The target here was the anaerobic benzoate catabolism transcriptional regulator from Blastochloris viridis, possibly a single domain of it. The binder was a nanobody. Every structure and every binding outcome on this page was computed; nothing was measured in a laboratory.

Target sequence: MPRLSRDPQDIEVGRRIRARRLELGLSLNALAVQLELTFQQVQKYESGANRVAASRLMRIAEALHVPPSFFFPPTQESLDTNFEFLTSARALLLARAFAQIRCENTQAAIVSLVEQIAKAQADAERSN
Starting nanobody: EVQLQASGGGLVQPGGSLRLSCAASGILGRFNVTSWYRQAPGKQREVVATISRDGRIGYQDSVEGRFTISRDMAKNTVYLQMNSLKPEDTAVYFCNAKDYGPNIKSYWGQGTQVTVSS

Predicted complex (target, then binder):
Amino acid sequence: MPRLSRDPQDIEVGRRIRARRLELGLSLNALAVQLELTFQQVQKYESGANRVAASRLMRIAEALHVPPSFFFPPTQESLDTNFEFLTSARALLLARAFAQIRCENTQAAIVSLVEQIAKAQADAERSN
Amino acid sequence: EVQLQASGGGLVQPGGSLRLSCAASGILGRFNVTSWYRQAPGKQREVVATISRDGRIGYQDSVEGRFTISRDMAKNTVYLQMNSLKPEDTAVYFCNAKDYGPNIKSYWGQGTQVTVSS
């Protein structure tokens, strides 16, 4: 991974790792030992120079006594209930029934039908 | 089920020494990392010393040079030798073992009180 090409989300994760480590009074070396990593690997995570794989982030969360969500502040999109439709009993029943359909052409037809119904409903609501 | 039992705490004067022991009910070598933590009243539990399966050792800055973590694989026991004790070392000390399998597992021993006061 190039040192100069840092993703802002990786920088934020690294910043939160460092902040929590310092809050706990944990040295870089001690954290590295807890993670079975080198000092340099942890340093690169904290600076955002290296992306932290999900499995390693779970170990970091355990070592720092935080839930994995600590490293990812809520975004407006994550608060917009992107998966709220999965809590509807009817939506879940539809998803389960759809999952039993194996023909791709039939799947596509059902998706197109549902999209057209939703569009028609939205158009009707806008005209009223 | 893994059981960890910490012992060796007590009351000691500043400058004194104590040796803590943590006996594991199973094979110590199966754990990825074994650590000593401490918790003073009103504070968060913090790592004091840690040792990995391959023998690498790390210390909290405030204890490095005064505390020594070690282990005896034949006795499945981890030790913390604490020298030059200070009042700020007063805390309940806990041992911890971690297993980094598909599900991360963390095991805690009972705490042992260390009090440093004149």

Residues are numbered sequentially along each chain as shown, not by an antibody numbering scheme.

In the starting model, the nanobody sat on a surface formed by helices and the loops between them. CDR1 and CDR2 covered the stretch from the target's Leu24 to Leu37. Binder Asn32 hydrogen-bonded to the target's Glu36, binder Val33 lay against Gln34 and Glu36, and binder Thr50 nestled against Val33 and Gln34. Binder Arg56 touched the target's Val33 and hydrogen-bonded to the backbone of Leu37, while the backbone of binder Ile57 hydrogen-bonded to Asn29. CDR3 reached a second patch around the target's Met58, Arg59 and Glu62. There, Tyr100 lay on Arg59 and bonded to the backbone of Gln34, Ile104 filled in against the patch, and Lys98 and Ser106 both met Glu62. This design was the first baseline.

## Trial 1: Gly58Asn

As for Gly58Asn, the binder was predicted to end up binding far worse. Gly58, in CDR2, only grazed the target's Asn29, Ala30 and Val33. With asparagine there, the model no longer gave a trustworthy placement of the binder, so there were no new contacts to read. A likely reason is size: glycine has no side chain, and the added bulk may not have fitted so close to the target. The baseline stayed unchanged.

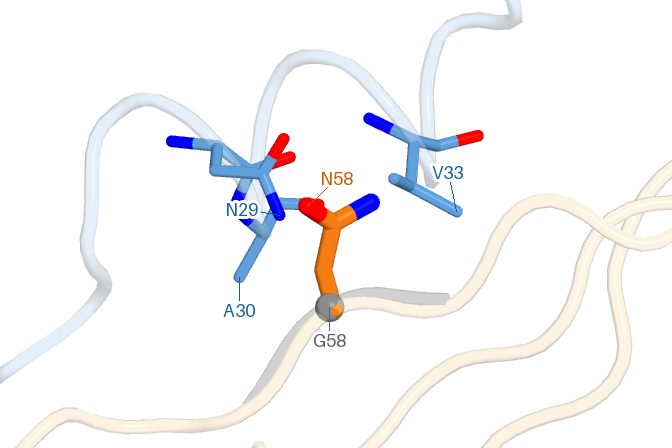
Binder Gly58Asn laid onto the baseline's pose, with the old side chain in gray, the new one in orange, and the target's Asn29, Ala30 and Val33 in blue. Only one of the repeated predictions is pictured each time, with dashes for its possible hydrogen bonds; the text counts only contacts that most of the models share.

## Trial 2: Arg56Lys

With Arg56Lys engineered into the binder, the target was predicted to find it a far looser partner. In the baseline, the CDR2 residue Arg56 lay against the target's Val33 and used its side chain to hydrogen-bond to the backbone of Leu37. The lysine mutant had no dependable pose. Lysine keeps the positive charge but has fewer hydrogen-bonding groups, which suggests that charge alone could not replace arginine. Arg56 was kept.

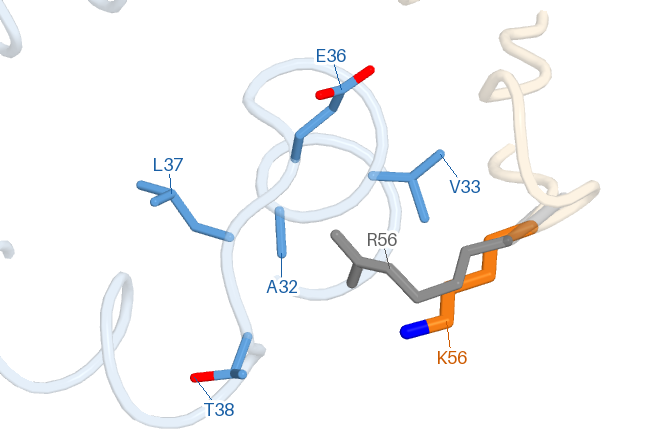
Binder Arg56Lys near the target's Ala32, Val33, Glu36, Leu37 and Thr38.

## Trial 3: Thr50Trp/Ile104Trp

Scored the Thr50Trp/Ile104Trp variant; predicted verdict: strongly detrimental. Thr50, in CDR2, had rested against the target's Val33 and Gln34. Ile104, in CDR3, had filled a spot beside Met58, Arg59 and Glu62. Neither tryptophan could be placed with confidence. Both mutations added a lot of bulk to positions already in contact, so crowding is a reasonable guess, but the trial could not show which one did the harm. Neither was carried forward.

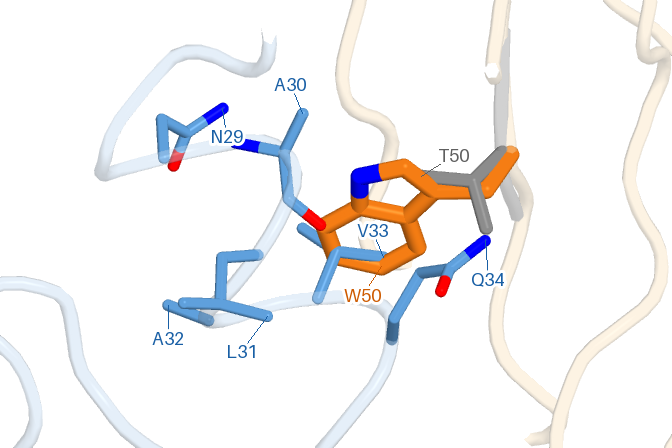
Binder Thr50Trp laid onto the baseline's pose, near the target's Asn29, Ala30, Leu31, Ala32, Val33 and Gln34.

## Trial 4: Tyr100Arg

Tyr100Arg appeared highly detrimental to binding in the prediction. The CDR3 residue Tyr100 had lain on the target's Arg59 while its side chain hydrogen-bonded to the backbone of Gln34. The arginine mutant lost any reliable pose. The mutation removed an aromatic ring and set a positive charge near the positively charged Arg59, so repulsion may have contributed. Tyrosine remained in the baseline.

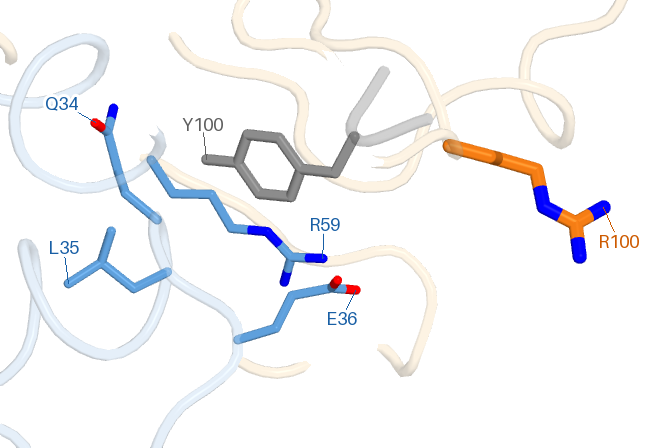
Binder Tyr100Arg laid onto the baseline's pose, near the target's Gln34, Leu35, Glu36 and Arg59.

## Trial 5: Val33Asn/Thr50Tyr

Log: mut=Val33Asn/Thr50Tyr vs ref=baseline -> far worse (predicted). The binder's own Val33, in CDR1, had rested against the target's Gln34 and Glu36, next to where binder Thr50 met the target's Val33 and Gln34. The double mutant settled into no convincing pose. One mutation replaced a greasy side chain with a polar one, and the other put a large ring where a small residue had been. Either could have disturbed this close contact, and the trial did not separate them. Both were dropped.

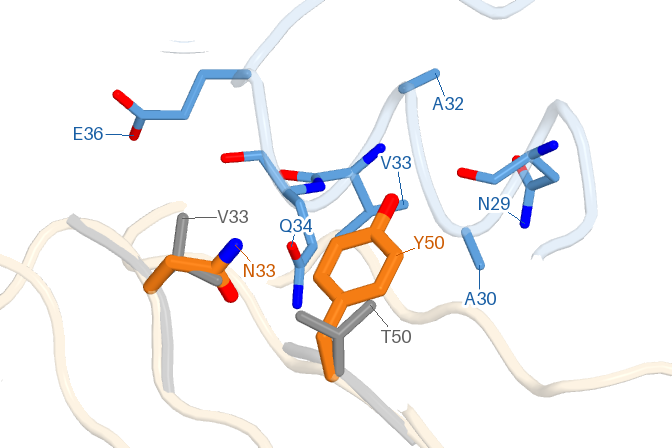
Binder Val33Asn/Thr50Tyr laid onto the baseline's pose, near the target's Asn29, Ala30, Ala32, Val33, Gln34 and Glu36.

## Trial 6: Ser52Asn/Tyr100Trp

Introducing Ser52Asn/Tyr100Trp into the binder raised its predicted affinity for the target. In CDR2, Ser52 had only skimmed the target's Val33 and Glu36. Asn52 settled against Val33 and hydrogen-bonded to its backbone. In CDR3, Trp100 kept the bond to the backbone of Gln34 and spread its contact from Arg59 to Glu36 and Glu62 as well. The backbone at position 100 also bonded to Arg59, and binder Tyr37 gained a hydrogen bond to His65. The larger aromatic surface and the new polar contact both fit the gain, though the pair was never split here. Both mutations entered the baseline.

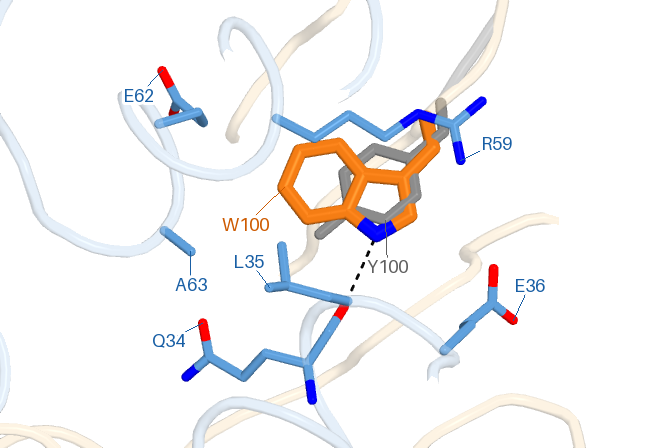
Binder Tyr100Trp near the target's Gln34, Leu35, Glu36, Arg59, Glu62 and Ala63.

## Trial 7: Gly58Asp

As for Gly58Asp, the binder was predicted to end up binding far worse than the new baseline. Gly58 still made only light contact with the target's Asn29, Ala30 and Val33, and the aspartate mutant, like the asparagine one, had no credible pose. Since a neutral and a charged side chain of similar size both failed in the model, lack of room is the simpler inference, although the negative charge may have added to it. Glycine stayed.

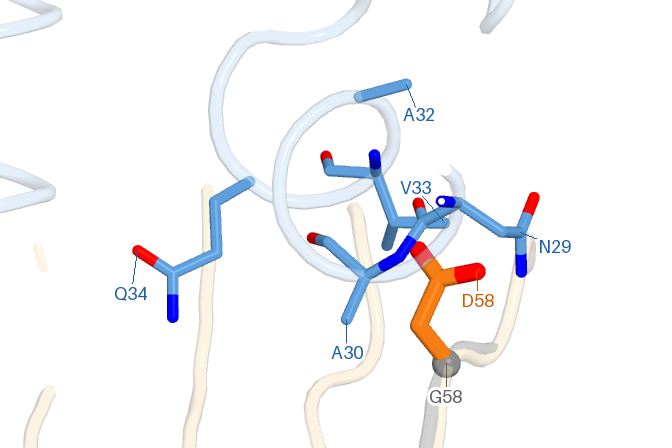
Binder Gly58Asp laid onto the baseline's pose, near the target's Asn29, Ala30, Ala32, Val33 and Gln34.

## Trial 8: Asn52Ser/Asp54Ser/Trp100Tyr/Asn103Gly

With Asn52Ser/Asp54Ser/Trp100Tyr/Asn103Gly built in, the target was expected to find the binder a looser partner. Ser52 gave up the hydrogen bond to the backbone of the target's Val33 and went back to a glancing touch. Tyr100 still bonded to the backbone of Gln34 and lay on Arg59, and it reached Leu35, but it lost Glu36 and Glu62. Positions 54 and 103 had no steady contact before or after. New bonds from binder Gln60 and Asp61 to the target's Leu24 and Gly25 did not make up the difference. The losses at 52 and 100 offer a plausible reason, but four mutations changed together. The baseline kept its Asn52 and Trp100.

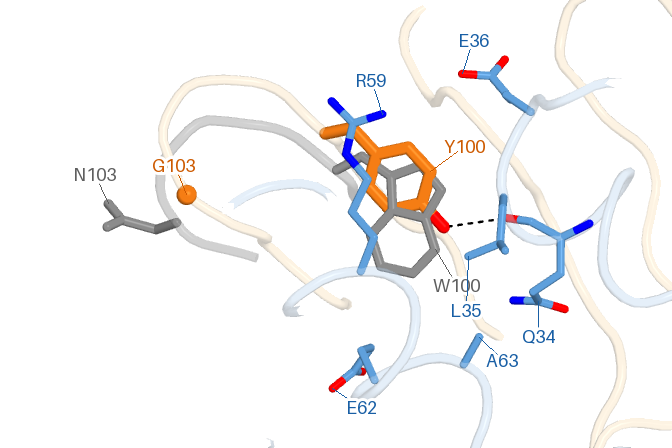
Binder Trp100Tyr/Asn103Gly near the target's Gln34, Leu35, Glu36, Arg59, Glu62 and Ala63.

## Trial 9: Ile57Thr/Gly101Ser

Scored the Ile57Thr/Gly101Ser variant; predicted verdict: inconsequential. Position 57, in CDR2, met the target through a hydrogen bond from its backbone to Asn29, and that bond survived the change to threonine. This probably explains why the side chain could be swapped at little cost. Position 101, in CDR3, made no lasting contact as glycine or as serine. The backbone bond from binder Trp100 to Arg59 disappeared, without a clear predicted penalty. Neither mutation was adopted.

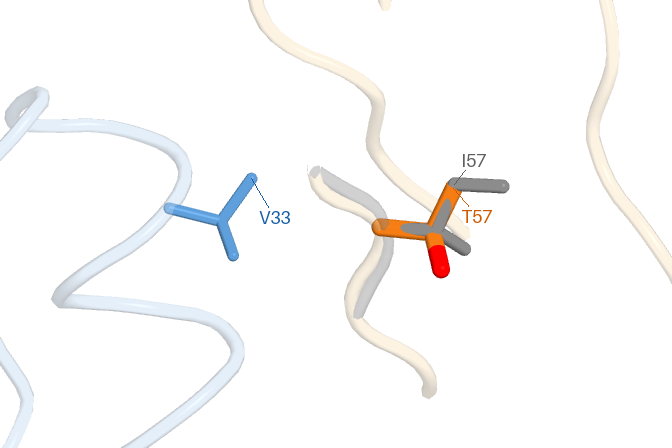
Binder Ile57Thr near the target's Val33.

## Trial 10: Gly58Asn/Tyr59Ser/Lys98Leu/Ser106Glu

Gly58Asn/Tyr59Ser/Lys98Leu/Ser106Glu appeared, by prediction, highly detrimental to binding. Gly58 and Tyr59 had touched the target only lightly, Tyr59 near Ser27 and Ala30. Lys98 and Ser106, in CDR3, had both engaged Glu62. The mutant had no pose worth interpreting. Removing a positive charge and adding a negative one beside an acidic residue is unfavorable on charge grounds, but Gly58Asn had already failed alone against the first baseline, so the blame cannot be divided. Nothing was carried forward.

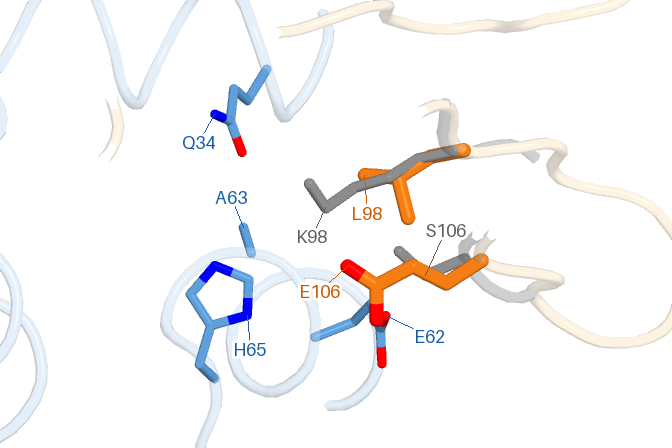
Binder Lys98Leu/Ser106Glu laid onto the baseline's pose, near the target's Gln34, Glu62, Ala63 and His65.

## Trial 11: Asn52Thr/Ile57Thr/Trp100Tyr/Ile104Phe

Log: mut=Asn52Thr/Ile57Thr/Trp100Tyr/Ile104Phe vs ref=baseline -> worse (predicted). Thr52 still touched the target's Val33 but lost the hydrogen bond to its backbone. Thr57 no longer bonded to Asn29. Tyr100 kept its hydrogen bonds and gained Leu35, yet lost Glu62, and Phe104 no longer reached Met58. Binder Tyr37 also let go of His65. Less contact in several places fits the weaker prediction, but no single mutation could be held responsible. The baseline stood.

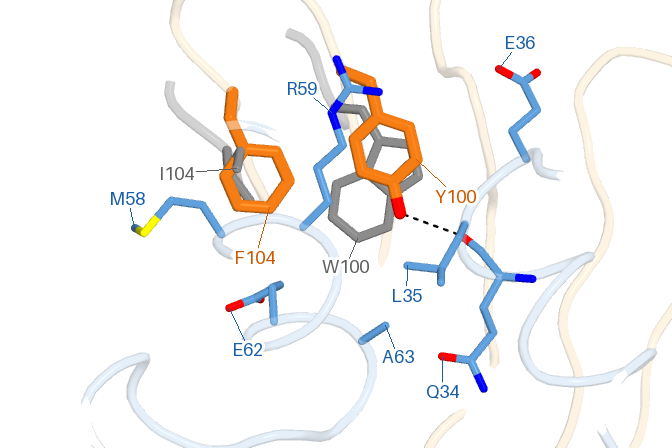
Binder Trp100Tyr/Ile104Phe near the target's Gln34, Leu35, Glu36, Met58, Arg59, Glu62 and Ala63.

## Trial 12: Arg53Glu/Gly58Pro

Introducing Arg53Glu/Gly58Pro into the binder greatly lowered its predicted affinity for the target. Arg53, in CDR2, had lightly touched the target's Glu36, so glutamate would have set two negative charges near each other. Proline replaced glycine at 58 with a bulkier, more rigid residue. No pose could be trusted, and the two effects could not be told apart. Both positions kept their baseline residues.

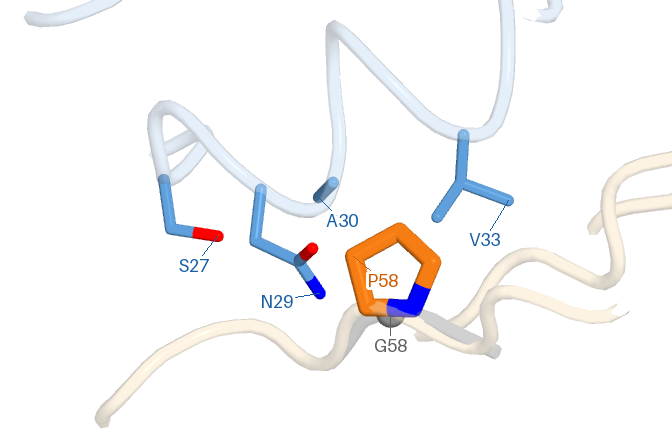
Binder Gly58Pro laid onto the baseline's pose, near the target's Ser27, Asn29, Ala30 and Val33.

## Trial 13: Asp54Ser

As for Asp54Ser, the binder was predicted to end up binding better. Position 54, in CDR2, had no steady contact with the target either before or after, so its own contacts do not explain the gain. Elsewhere, the backbone of binder Val47 bonded to that of Leu24, and Lys98 and Trp100 came to rest against Ala63, while Lys98 left Glu62. Losing a negative charge may have suited a site containing Glu36 and Glu62, but that is only an inference. Ser54 joined the baseline.

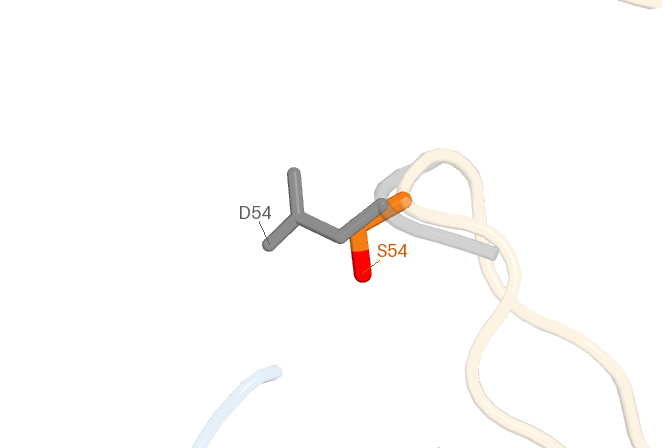
Binder Asp54Ser, with no target residue close enough to be drawn.

## Trial 14: Arg56Phe

With Arg56Phe in place, the target was predicted to find the binder a far looser partner. Arg56 had still been touching the target's Val33 and hydrogen-bonding to the backbone of Leu37. Phenylalanine could offer greasy contact but no side-chain hydrogen bond, and the model found no sound pose. Together with the lysine result, this suggests that arginine's hydrogen bonding mattered here. Arg56 stayed.

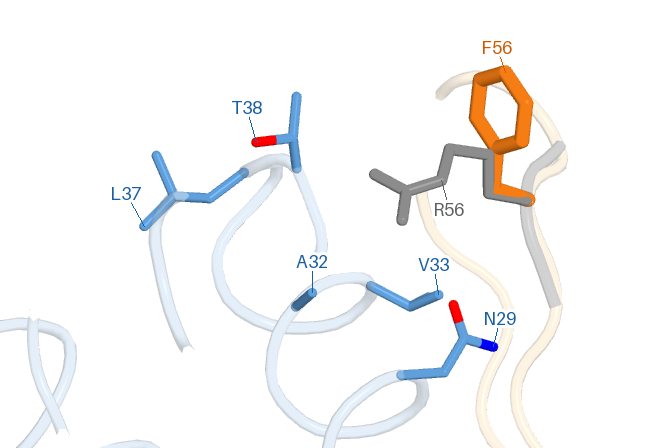
Binder Arg56Phe laid onto the baseline's pose, near the target's Asn29, Ala32, Val33, Leu37 and Thr38.

## Trial 15: Ile57Thr/Trp100Tyr

Scored the Ile57Thr/Trp100Tyr variant; predicted verdict: detrimental. Thr57 kept its backbone bond to the target's Asn29. Tyr100 held on to the backbone of Gln34 and to Arg59 but lost Glu62 and Ala63, as its smaller ring might suggest. Binder Ser35 also lost its bond to Gln34. Because Ile57Thr had made little difference alongside Gly101Ser, suspicion fell on the tryptophan's loss, though this trial did not isolate it. Neither mutation was kept.

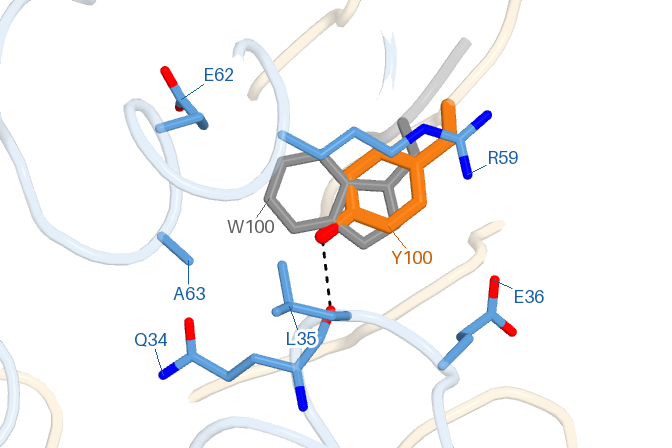
Binder Trp100Tyr near the target's Gln34, Leu35, Glu36, Arg59, Glu62 and Ala63.

## Trial 16: Ile57Thr/Asp99Asn/Gly101Ser/Ser106Lys

Ile57Thr/Asp99Asn/Gly101Ser/Ser106Lys appeared beneficial to binding in the prediction. In CDR3, Ser106 had hydrogen-bonded to the target's Glu62; Lys106 formed a salt bridge with it, a good match of opposite charges. Ser101 now hydrogen-bonded to Arg59. Thr57 kept its backbone bond to Asn29, and position 99 still had no steady contact. Binder Arg56 gained a bond to Asn29, while the Ser35 bond to Gln34 was lost. The salt bridge is an appealing explanation, but the four mutations were not separated. All four entered the baseline.

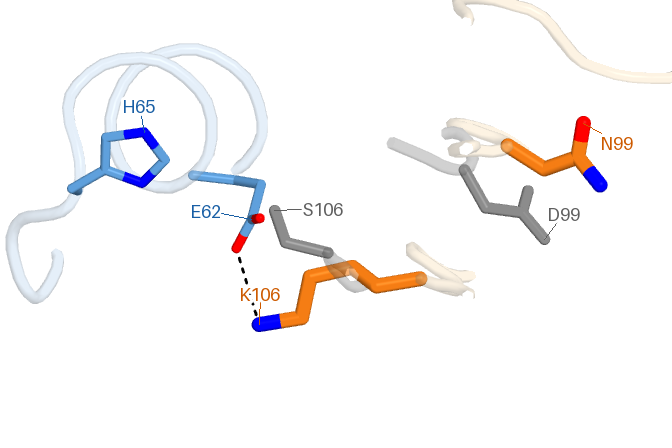
Binder Asp99Asn/Ser106Lys near the target's Glu62 and His65.

## The final design

The last baseline was the best design overall, predicted to bind far better than the start. It carried Ser52Asn, Asp54Ser, Ile57Thr, Asp99Asn, Tyr100Trp, Gly101Ser and Ser106Lys.

Final nanobody: EVQLQASGGGLVQPGGSLRLSCAASGILGRFNVTSWYRQAPGKQREVVATINRSGRTGYQDSVEGRFTISRDMAKNTVYLQMNSLKPEDTAVYFCNAKNWSPNIKKYWGQGTQVTVSS

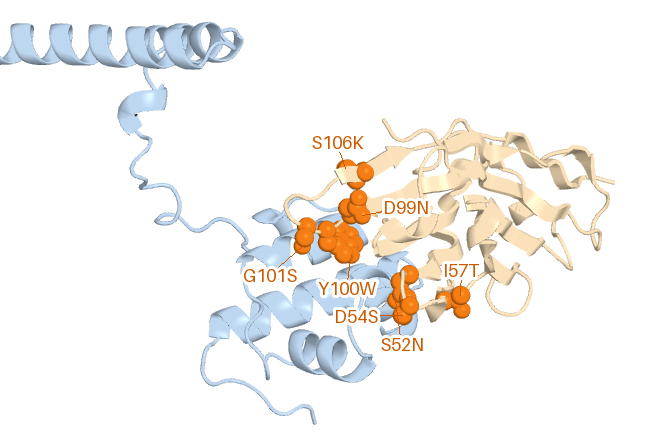
The whole final complex, with the target in pale blue, the binder in pale orange, and side chains that differ from the start as orange spheres.

## What this target favors in a binder

The predictions favored a CDR2 that fits closely over the target's Asn29 to Leu37. Arg56 was the clearest requirement: lysine and phenylalanine each failed alone, so a side chain with arginine's hydrogen-bonding ability looked necessary. Position 58 favored glycine, since asparagine and aspartate each failed alone. Position 50 probably wants something small, and binder position 33 something greasy, though their replacements were only tried in combinations. Asparagine at 52 was favored for its bond to the backbone of the target's Val33; serine and threonine appeared only in weaker mutants with other changes. Threonine was tolerated at 57, where the backbone made the main contact.

In CDR3, the predictions favored a broad aromatic residue at 100, with tryptophan ahead of tyrosine in every combination tried and arginine unsuitable. Isoleucine at 104 was never improved upon, but its larger replacements always came with other mutations. Near the target's Glu62, positive side chains at 98 and 106 made chemical sense, and the final model placed both lysines in salt bridges with it.

What to avoid is bulk at 58 and, more tentatively, added negative charge near Glu36 and Glu62. Removing Asp54 helped by itself in the predictions, and acidic replacements at 53 and 106 appeared only in mutants that fared far worse.